Biochemist: The target is a PPOX class F420-dependent enzyme from Actinomycetes, with this sequence: MNGLPPTLRELVESGPMAHLSTINPDGSPQVTVIWIGLDGDDLVSGHMSWHTKLRNLDRDPRAVLSFDAPHVPGIFMNQYAVVQARATIQPTDDAWDLLNRLAKVYISPDAEFPAPKGPGYIVRYSIQRIGGVGPWAPASH

The starting design is a 72-residue minibinder: FRELFLEFRSVILRDIAETKNPDFREFREKTLKYAEEFARNPSPEAERRLRALIVAFEGVEEGFLEEARRAQ

Folding the sequences together gives this model.
């Protein structure tokens, strides 16, 4: 494991809409859209409630996240990343602070997260495999 | 972009009118303020930020609904 590729770090830091897939109790997929951030070489997300996606990850920690890259003028194919990860969930008073940090990326540099402060959850995604179309993907596809 | 903003604004305003909890009302009012700011300066970047704001709004609103069901 050589850590997070710099090009994937740049993509995540740009504030992409992240599509998170989790596994329902009957084995079917659930897909939701979330804000995504970084903590070292791990992806992280913050949540103020115990949502279905968190219940799914608590039962089965396998997660897949997908991020589109911005369109590059002159490039025919759009780029995107697909990340297979193992999730862990931490109940924490720090979830609002994570969401507030991300609000400065997703809303505006002067923004504050508009929800009330309170306890919540941070999900940490330990990256297992990176794919998709772009410089973060292995060349042997 | 304009149609997306107007639809989002109407959802927020309806929710503000129906809200009795001050924390939920403040959340909705703050969210509306950001959406209106994006609409005053339209651009592809403003549209991206509006879409990101909608994602956050939907997540927080889902949490409010779950809490309301537990309180019943």
């Amino acid at each position: 494991m050589n850590g997070l590729p710099p090009t994937l770090r740049e993509l995540v830091e740009s504030g992409p809409m992240a599509h998170l897939s989790t596994i329902n109790p009957d084995g079917s997929p659930q897909v939701t859209v979330i804000w995504i951030g970084l903590d070292g070489d791990d992806l992280v997300s913050g949540h103020m409630s115990w949502h279905t996606k968190l219940r799914n990850l608590d039962r089965d920690p396998r997660a897949v996240l997908s991020f589109d890259a911005p369109h590059v003028p002159g490039i025919f194919m759009n780029q995107y990343a697909v990340v297979q990860a193992r999730a862990t969930i931490q109940p924490t008073d720090d979830a609002w602070d994570l969401l507030n940090r991300l609000a400065k990326v997703y809303i505006s540099p002067d923004a504050e997260f508009p929800a009330p402060k309170g306890p919540g959850y941070i999900v940490r995604y330990s990256i297992q495999r990176i794919g998709g179309v772009g410089p973060w993907a292995p060349a042997s596809h | 972009f304009r149609e997306l903003f107007l639809e989002f604004r109407s959802v927020i305003l309806r929710d503000i009118a129906e809200t009795k909890n001050p924390d939920f009302r403040e959340f909705r009012e703050k969210t509306l303020k950001y959406a209106e700011e994006f609409a005053r300066n339209p651009s592809p970047e403003a549209e991206r930020r509006l879409r990101a704001l909608i994602v956050a709004f939907e997540g927080v609103e889902e949490g409010f609904l779950e809490e309301a069901r537990r309180a019943q």

How does it sit on the enzyme?

Structural biologist: Every structure here is predicted, and every effect comes from comparing modelled interfaces, with nothing measured. The binder docks through its second and third helices. On helix 2, D23, F27 and K30 lie along the target's P114 to P116 loop segment. Binder Y34, F38, R49 and L53 gather around target I107, with Y34 and R49 also hydrogen bonding to the target's backbone. On helix 3, A52, V55 and A56 cover a largely nonpolar target patch formed by M17, V33, I34, W35 and Y106. Farther along, binder V60 meets target F113 and A115, and binder E62 rests against target H51.

Biochemist: The first mutant is F1M, at a binder loop residue with no lasting contact with the target. What happens?

Structural biologist: Computed binding goes up sharply, and this becomes the working design, on which the next swap is made. M1 has no stable partner on the target either, so the contacts don't explain the gain.

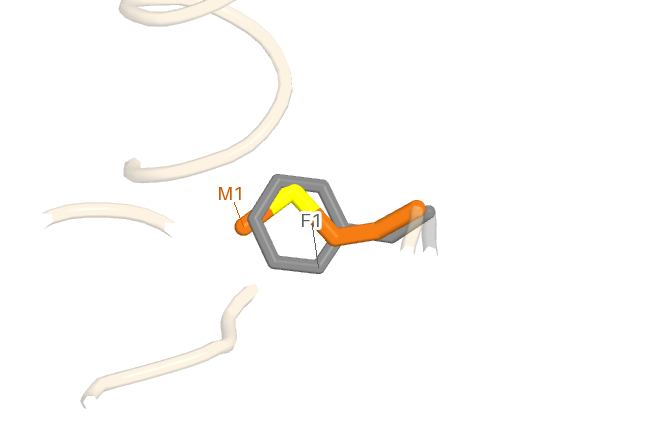
F1M, with the old side chain in gray and the new in orange; target residues are blue in close-ups, but none is near enough to appear here. Each close-up shows one of several predicted models, with close polar atoms joined by dashes; the discussion ignores those that don't recur across predictions.

Biochemist: On helix 2, K30 leans against target P114. What does K30R do?

Structural biologist: The swap is predicted to be tolerated, with no real gain, so K30 stays. Arginine lies against the same proline, while binder R48 picks up a hydrogen bond to the backbone of target G15. Both lysine and arginine have a long nonpolar stem, which may be all the proline needs.

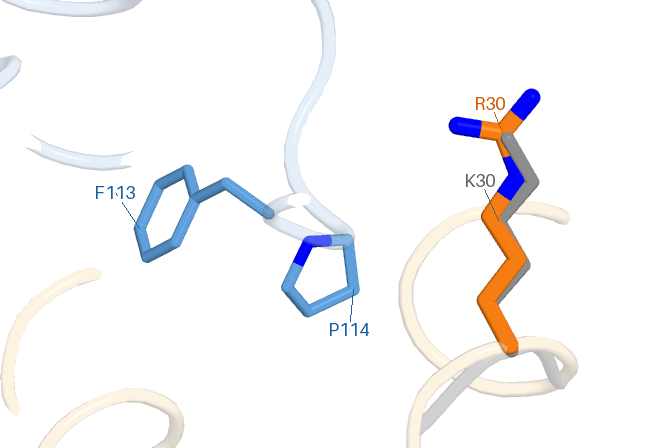
K30R beside target F113 and P114.

Biochemist: On the same helix, the ring of F38 rests on target I107. How does F38L fare?

Structural biologist: The modelled interface improves, and the working design is now F1M/F38L. Leucine only grazes target I107, so added contact is an unlikely cause. Perhaps a smaller side chain that is still nonpolar lets the neighbouring binder residues settle more comfortably around the isoleucine.

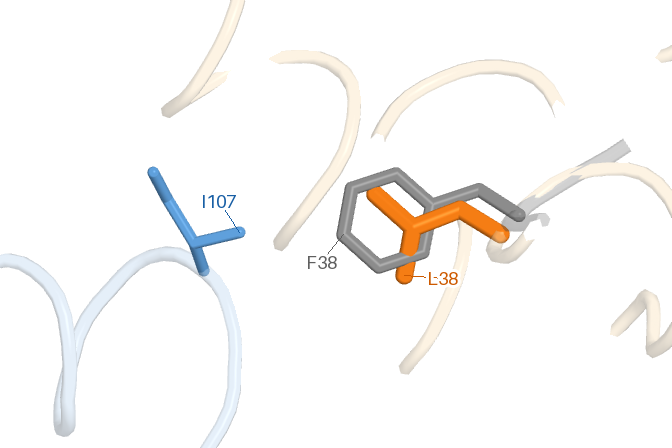
F38L next to target I107.

Biochemist: V55, on helix 3, sits against target M17, V33 and I34. What about V55Y?

Structural biologist: That is expected to hurt, and valine is kept. Tyrosine still meets target M17 and V33 but gives up I34. Binder E62 also leaves target H51, and binder R70 comes close to target R55, another positive charge. The ring is probably too bulky for this patch and disturbs how the rest of the helix lies.

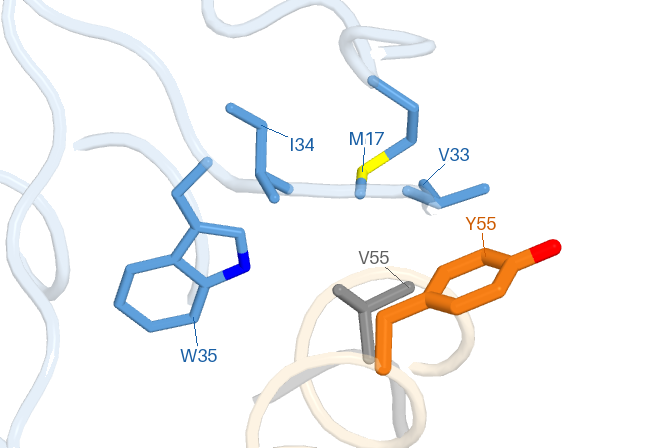
V55Y with target M17, V33, I34 and W35.

Biochemist: What of L38Y, where the leucine just brushes target I107?

Structural biologist: Computed binding goes down, so L38 remains. Tyrosine presses on target I107 and hydrogen bonds to its backbone, and binder E67 gains a hydrogen bond to target S49. However, binder E62 again loses target H51, and binder R70 again approaches target R55. A large ring here may shift the binder in a way that costs more than the new bonds return.

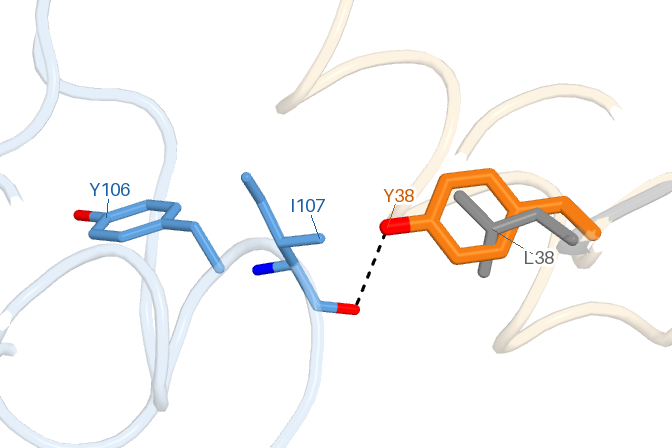
L38Y alongside target Y106 and I107.

Biochemist: D15 is on helix 1 and has no regular partner on the target. Does D15E change anything?

Structural biologist: Computed binding stays about level, and the swap isn't carried forward. Glutamate doesn't engage the target either. Adding a methylene while keeping the charge presumably matters little away from the interface.

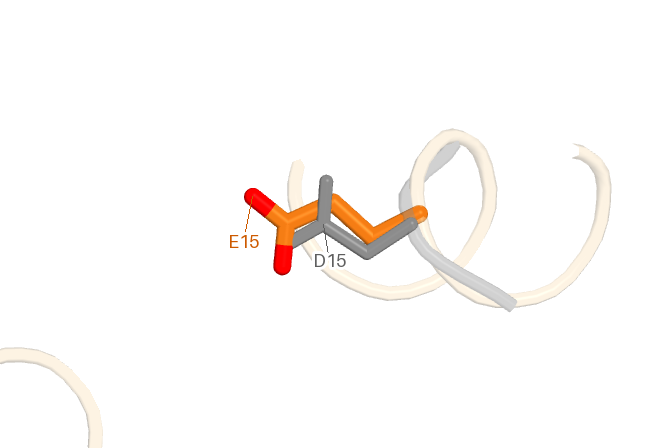
D15E, with no target residue near enough to show.

Biochemist: R49, on helix 3, lies against target I107 and hydrogen bonds to the backbone of target V105 and I107. How does R49F come out?

Structural biologist: It is predicted to be severely damaging, and R49 stays. The mutant can't be placed reliably on the target, so there are no new contacts to describe. Those target residues lie at the end of a helix, where exposed backbone carbonyls typically welcome a positively charged hydrogen bond donor. Phenylalanine offers neither charge nor donors, which likely removes an anchor.

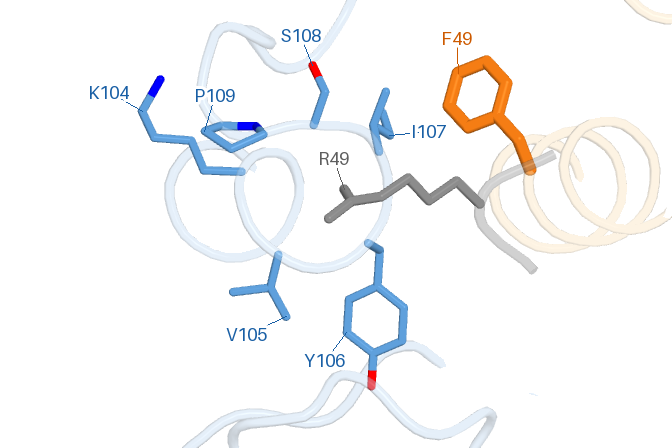
R49F with the target stretch from K104 to P109.

Biochemist: D23, early in helix 2, touches target P116. And D23E?

Structural biologist: The modelled interface is about as good as before, so the working design keeps aspartate. Glutamate touches the same proline, suggesting that this contact accepts either length of acidic side chain.

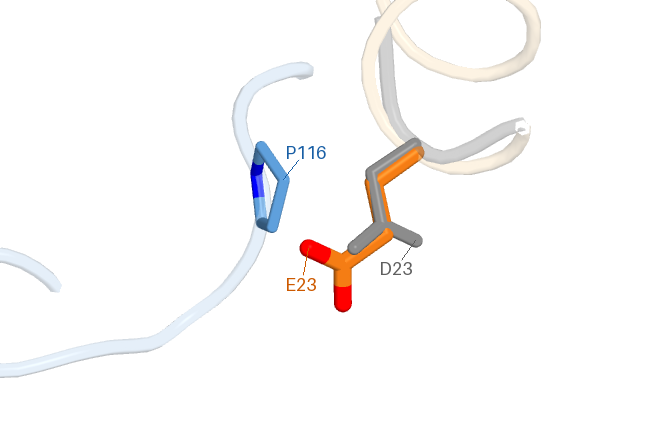
D23E near target P116.

Biochemist: A turn along that helix, F27 covers target P114 and A115. What follows from F27L?

Structural biologist: Computed binding falls steeply, and the swap is dropped. Leucine retains target P114 but no longer reaches A115. Aromatic rings stack well against proline, and the broad face of phenylalanine probably spans this loop in a way leucine cannot. The same substitution is predicted to help at binder position 38, so its value depends on the surroundings.

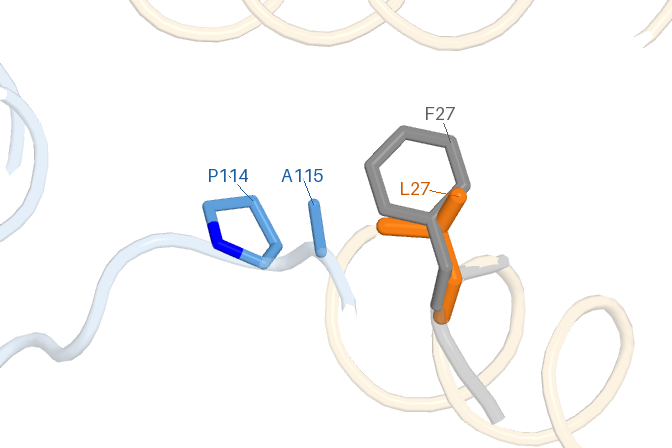
F27L against target P114 and A115.

Biochemist: R49H puts histidine in place of the arginine that bonds to the backbone of target V105 and I107. What is the prediction?

Structural biologist: The modelled interface deteriorates badly, so arginine is retained. Histidine still touches target I107, but both hydrogen bonds disappear, the binder shifts, and its A52 comes away from target M17. Histidine can donate a hydrogen bond, yet it is short and mostly uncharged, so it likely can't hold the backbone as arginine does.

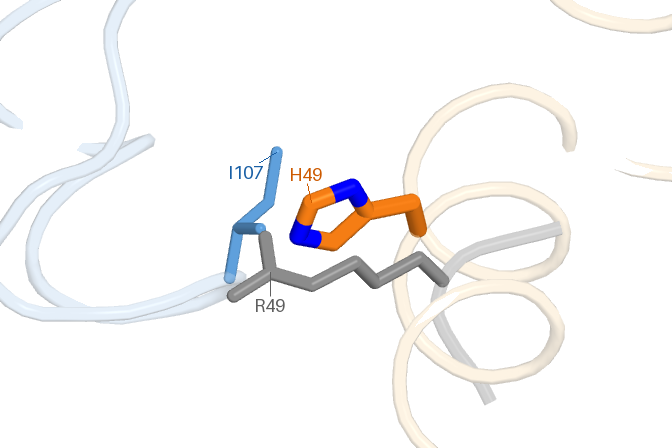
R49H by target I107, with the old binder superimposed on the new pose.

Biochemist: K30R comes up again, now with F38L in place and the lysine still on target P114. How does it do here?

Structural biologist: Computed binding hardly moves, and K30 is kept. Arginine holds on to target P114 and this time forms a salt bridge with target E112. Charge pairs at a surface often gain little over their interactions with water, which may be why this one brings no clear benefit.

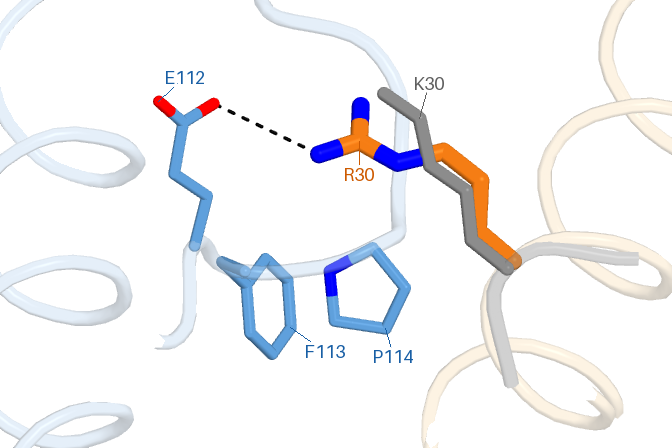
K30R with target E112, F113 and P114.

Biochemist: What about R49Y, replacing the arginine that grips the target backbone at V105 and I107?

Structural biologist: It is predicted to destabilize the complex greatly, and the working design is unchanged. No dependable docking arrangement emerges. Tyrosine's single neutral hydroxyl, carried on a rigid ring, seems a poor substitute for a charged group that can donate several hydrogen bonds.

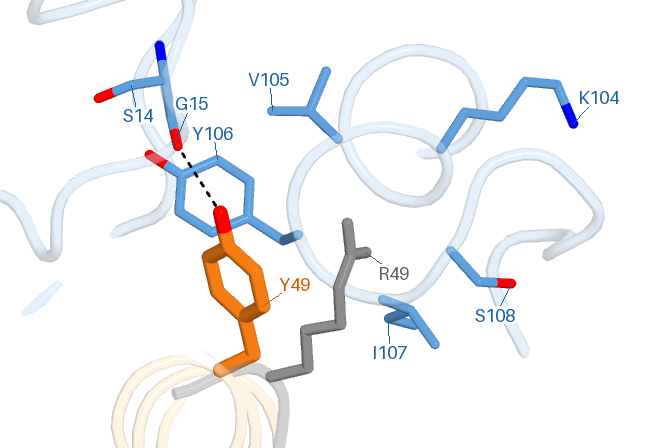
R49Y amid target S14, G15 and K104 to S108.

Biochemist: Y34, on helix 2, contacts target I107 and A111 and hydrogen bonds to the backbone of target E112. How does Y34H compare?

Structural biologist: Computed binding drops, so tyrosine stays. Histidine keeps all those partners, including the hydrogen bond, so the contacts alone don't account for the loss. Its smaller, more polar ring may cover the nonpolar surface less well.

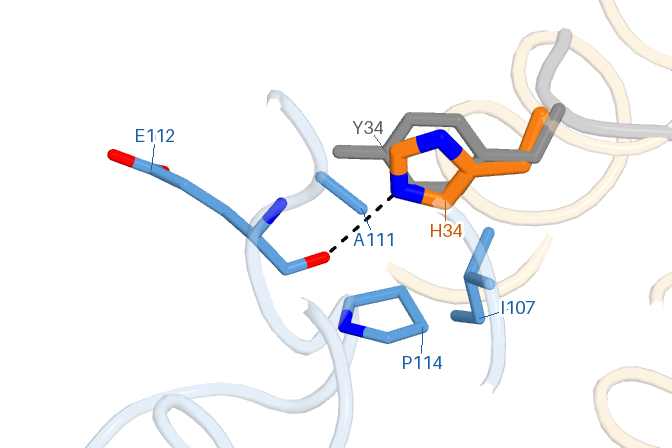
Y34H among target I107, A111, E112 and P114.

Biochemist: R51, on helix 3, makes only glancing contact with target M17. What does R51K bring?

Structural biologist: It is expected neither to help nor to hurt, and isn't adopted. Lysine skims the same methionine. With the charge preserved and so little contact at stake, the two residues appear interchangeable here.

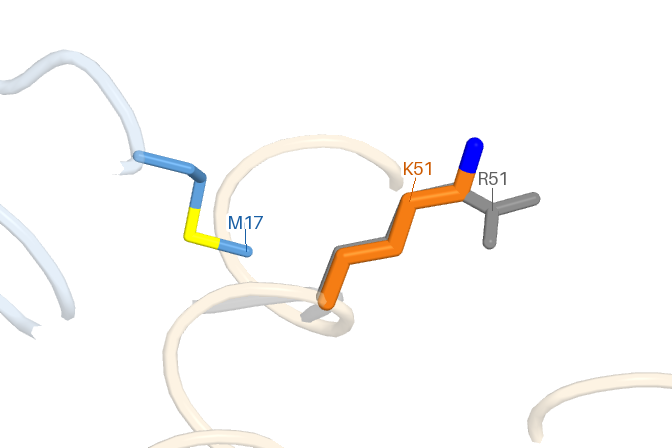
R51K beside target M17.

Biochemist: L38 likewise has only a light touch, on target I107. What happens with L38K?

Structural biologist: That swap is predicted to be highly damaging, so leucine remains. Lysine makes no persistent contact with the target. Losing so slight a touch hardly explains so large an effect. More likely, a charge is unwelcome beside this nonpolar cluster or upsets the packing of the binder's own helices.

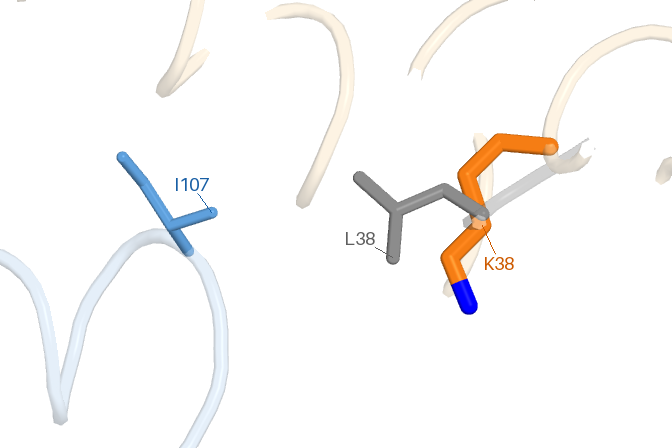
L38K near target I107.

Biochemist: Besides its backbone hydrogen bonds, binder R49 rests on target I107. How does R49L turn out?

Structural biologist: Computed binding plunges, and the mutant is set aside. Its position on the target is too uncertain to read contacts from. Leucine could in principle pack against an isoleucine, but its side chain can't hydrogen bond. Together with phenylalanine, histidine and tyrosine, it suggests that the site needs arginine's combination of reach, charge and donors.

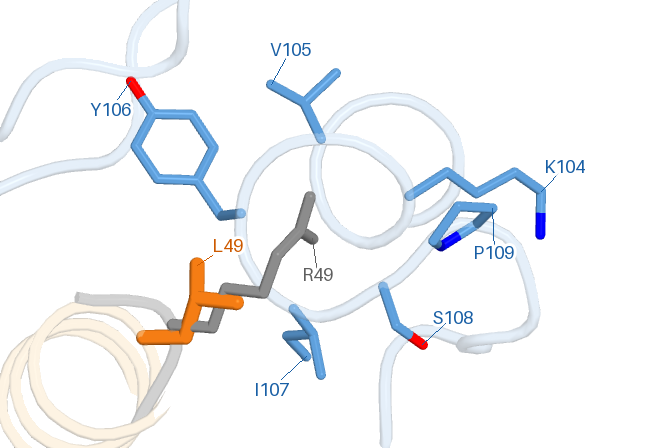
R49L alongside target residues K104 through P109.

Biochemist: And Y34I, at the tyrosine that lies on target I107 and A111 and bonds to the target's E112 backbone?

Structural biologist: The modelled interface deteriorates, and Y34 is kept. Isoleucine loses those partners and touches target P114 instead, while binder R49 loses its hydrogen bond to target V105. Taken with the histidine mutant, this suggests that the position favors both a large ring and a polar tip.

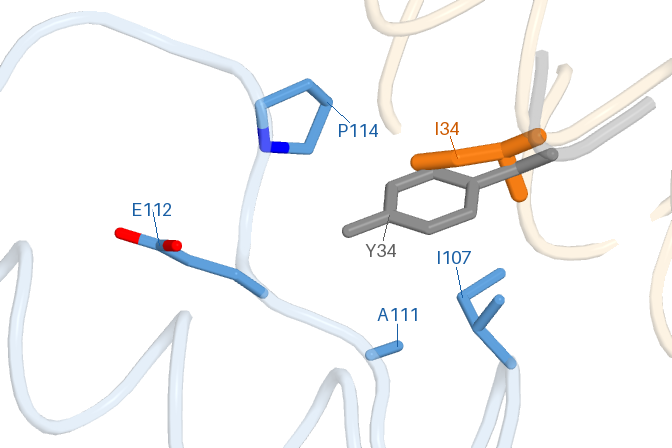
Y34I with target I107, A111, E112 and P114.

Biochemist: R28 is on helix 2 but has no consistent contact with the target. What is the effect of R28L?

Structural biologist: It is predicted to stabilize the complex, and it joins the working design. L28 doesn't engage the target itself, but binder F64, on helix 3, now settles against target P116. The benefit is probably indirect, perhaps through a small change in how the binder's helices sit together.

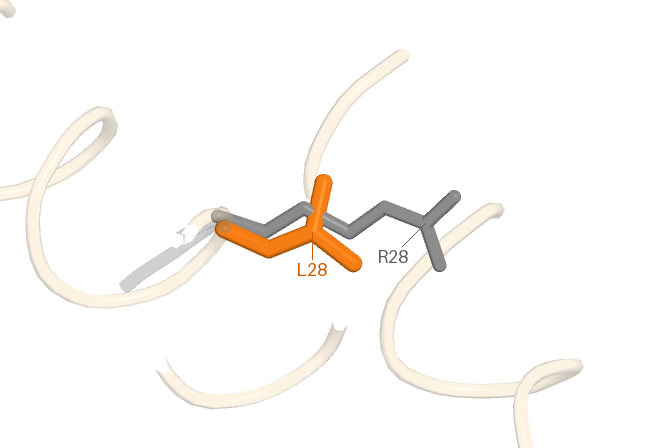
R28L, with no target residue within drawing range.

Biochemist: L53, on helix 3, nestles against target I107. What does L53F do?

Structural biologist: It is expected to hurt a great deal, so leucine stays. Phenylalanine keeps target I107 and also reaches target P114. Meanwhile, binder Y34 loses target A111 and its hydrogen bond to target E112, and binder R49 loses its bond to target V105. The larger ring seems to crowd two important neighbours out of position.

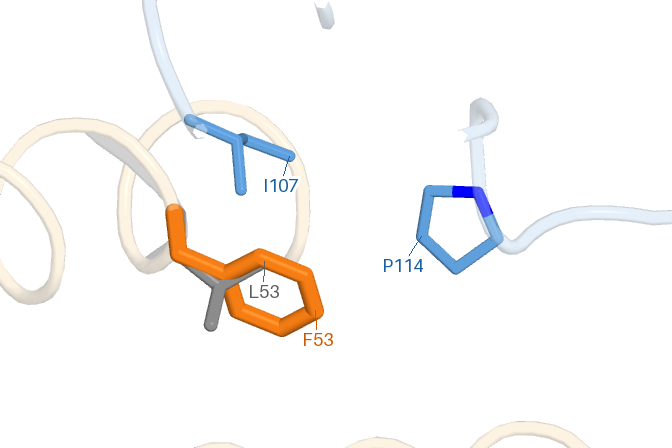
L53F next to target I107 and P114.

Biochemist: Which design comes out best overall?

Structural biologist: It is F1M/F38L/R28L, whose computed binding is far above that of the starting design and whose interface is predicted with confidence. It keeps the starting contacts, apart from the lighter touch at position 38. In addition, binder R48 hydrogen bonds to the backbone of target S14 and G15, binder V55 reaches target W35, and binder F64 meets target P116.

Its sequence is: MRELFLEFRSVILRDIAETKNPDFREFLEKTLKYAEELARNPSPEAERRLRALIVAFEGVEEGFLEEARRAQ

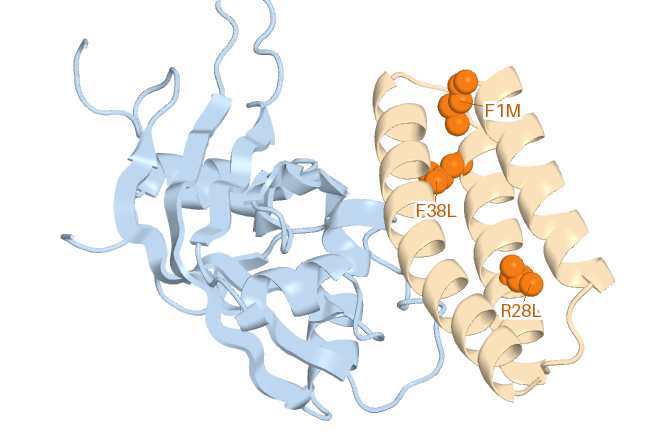
The whole final complex, with the target in pale blue, the binder in pale orange and the side chains that differ from the start as orange spheres.

Biochemist: So what does this target want from a binder?

Structural biologist: The predictions favor a snug cluster around target I107, secured by hydrogen bonds to the nearby target backbone. On the binder, that means arginine at 49 to reach that backbone, tyrosine at 34 to combine packing with a hydrogen bond, and leucine at 53 to fill the space without crowding either. Position 38 does best with a medium-sized nonpolar side chain, leucine outdoing both aromatic rings and lysine.

Beyond that cluster, they favor phenylalanine at binder position 27, across target P114 and A115, and a compact valine at 55 on the patch around target M17. Binder A52, A56 and V60 also line the interface, though no swap tests them. Similar residues of the same charge make little predicted difference at binder positions 15, 23, 30 and 51. Methionine at 1 and leucine at 28 raise computed binding with no lasting target contact of their own, so positions outside the interface deserve attention too.

The predictions argue against replacing binder R49, shrinking the rings at 27 or 34, putting lysine at 38, or fitting aromatic rings into 38, 53 or 55. An added contact is no sure gain in modelled binding, especially when it comes at the expense of the backbone hydrogen bonds made by binder Y34 and R49.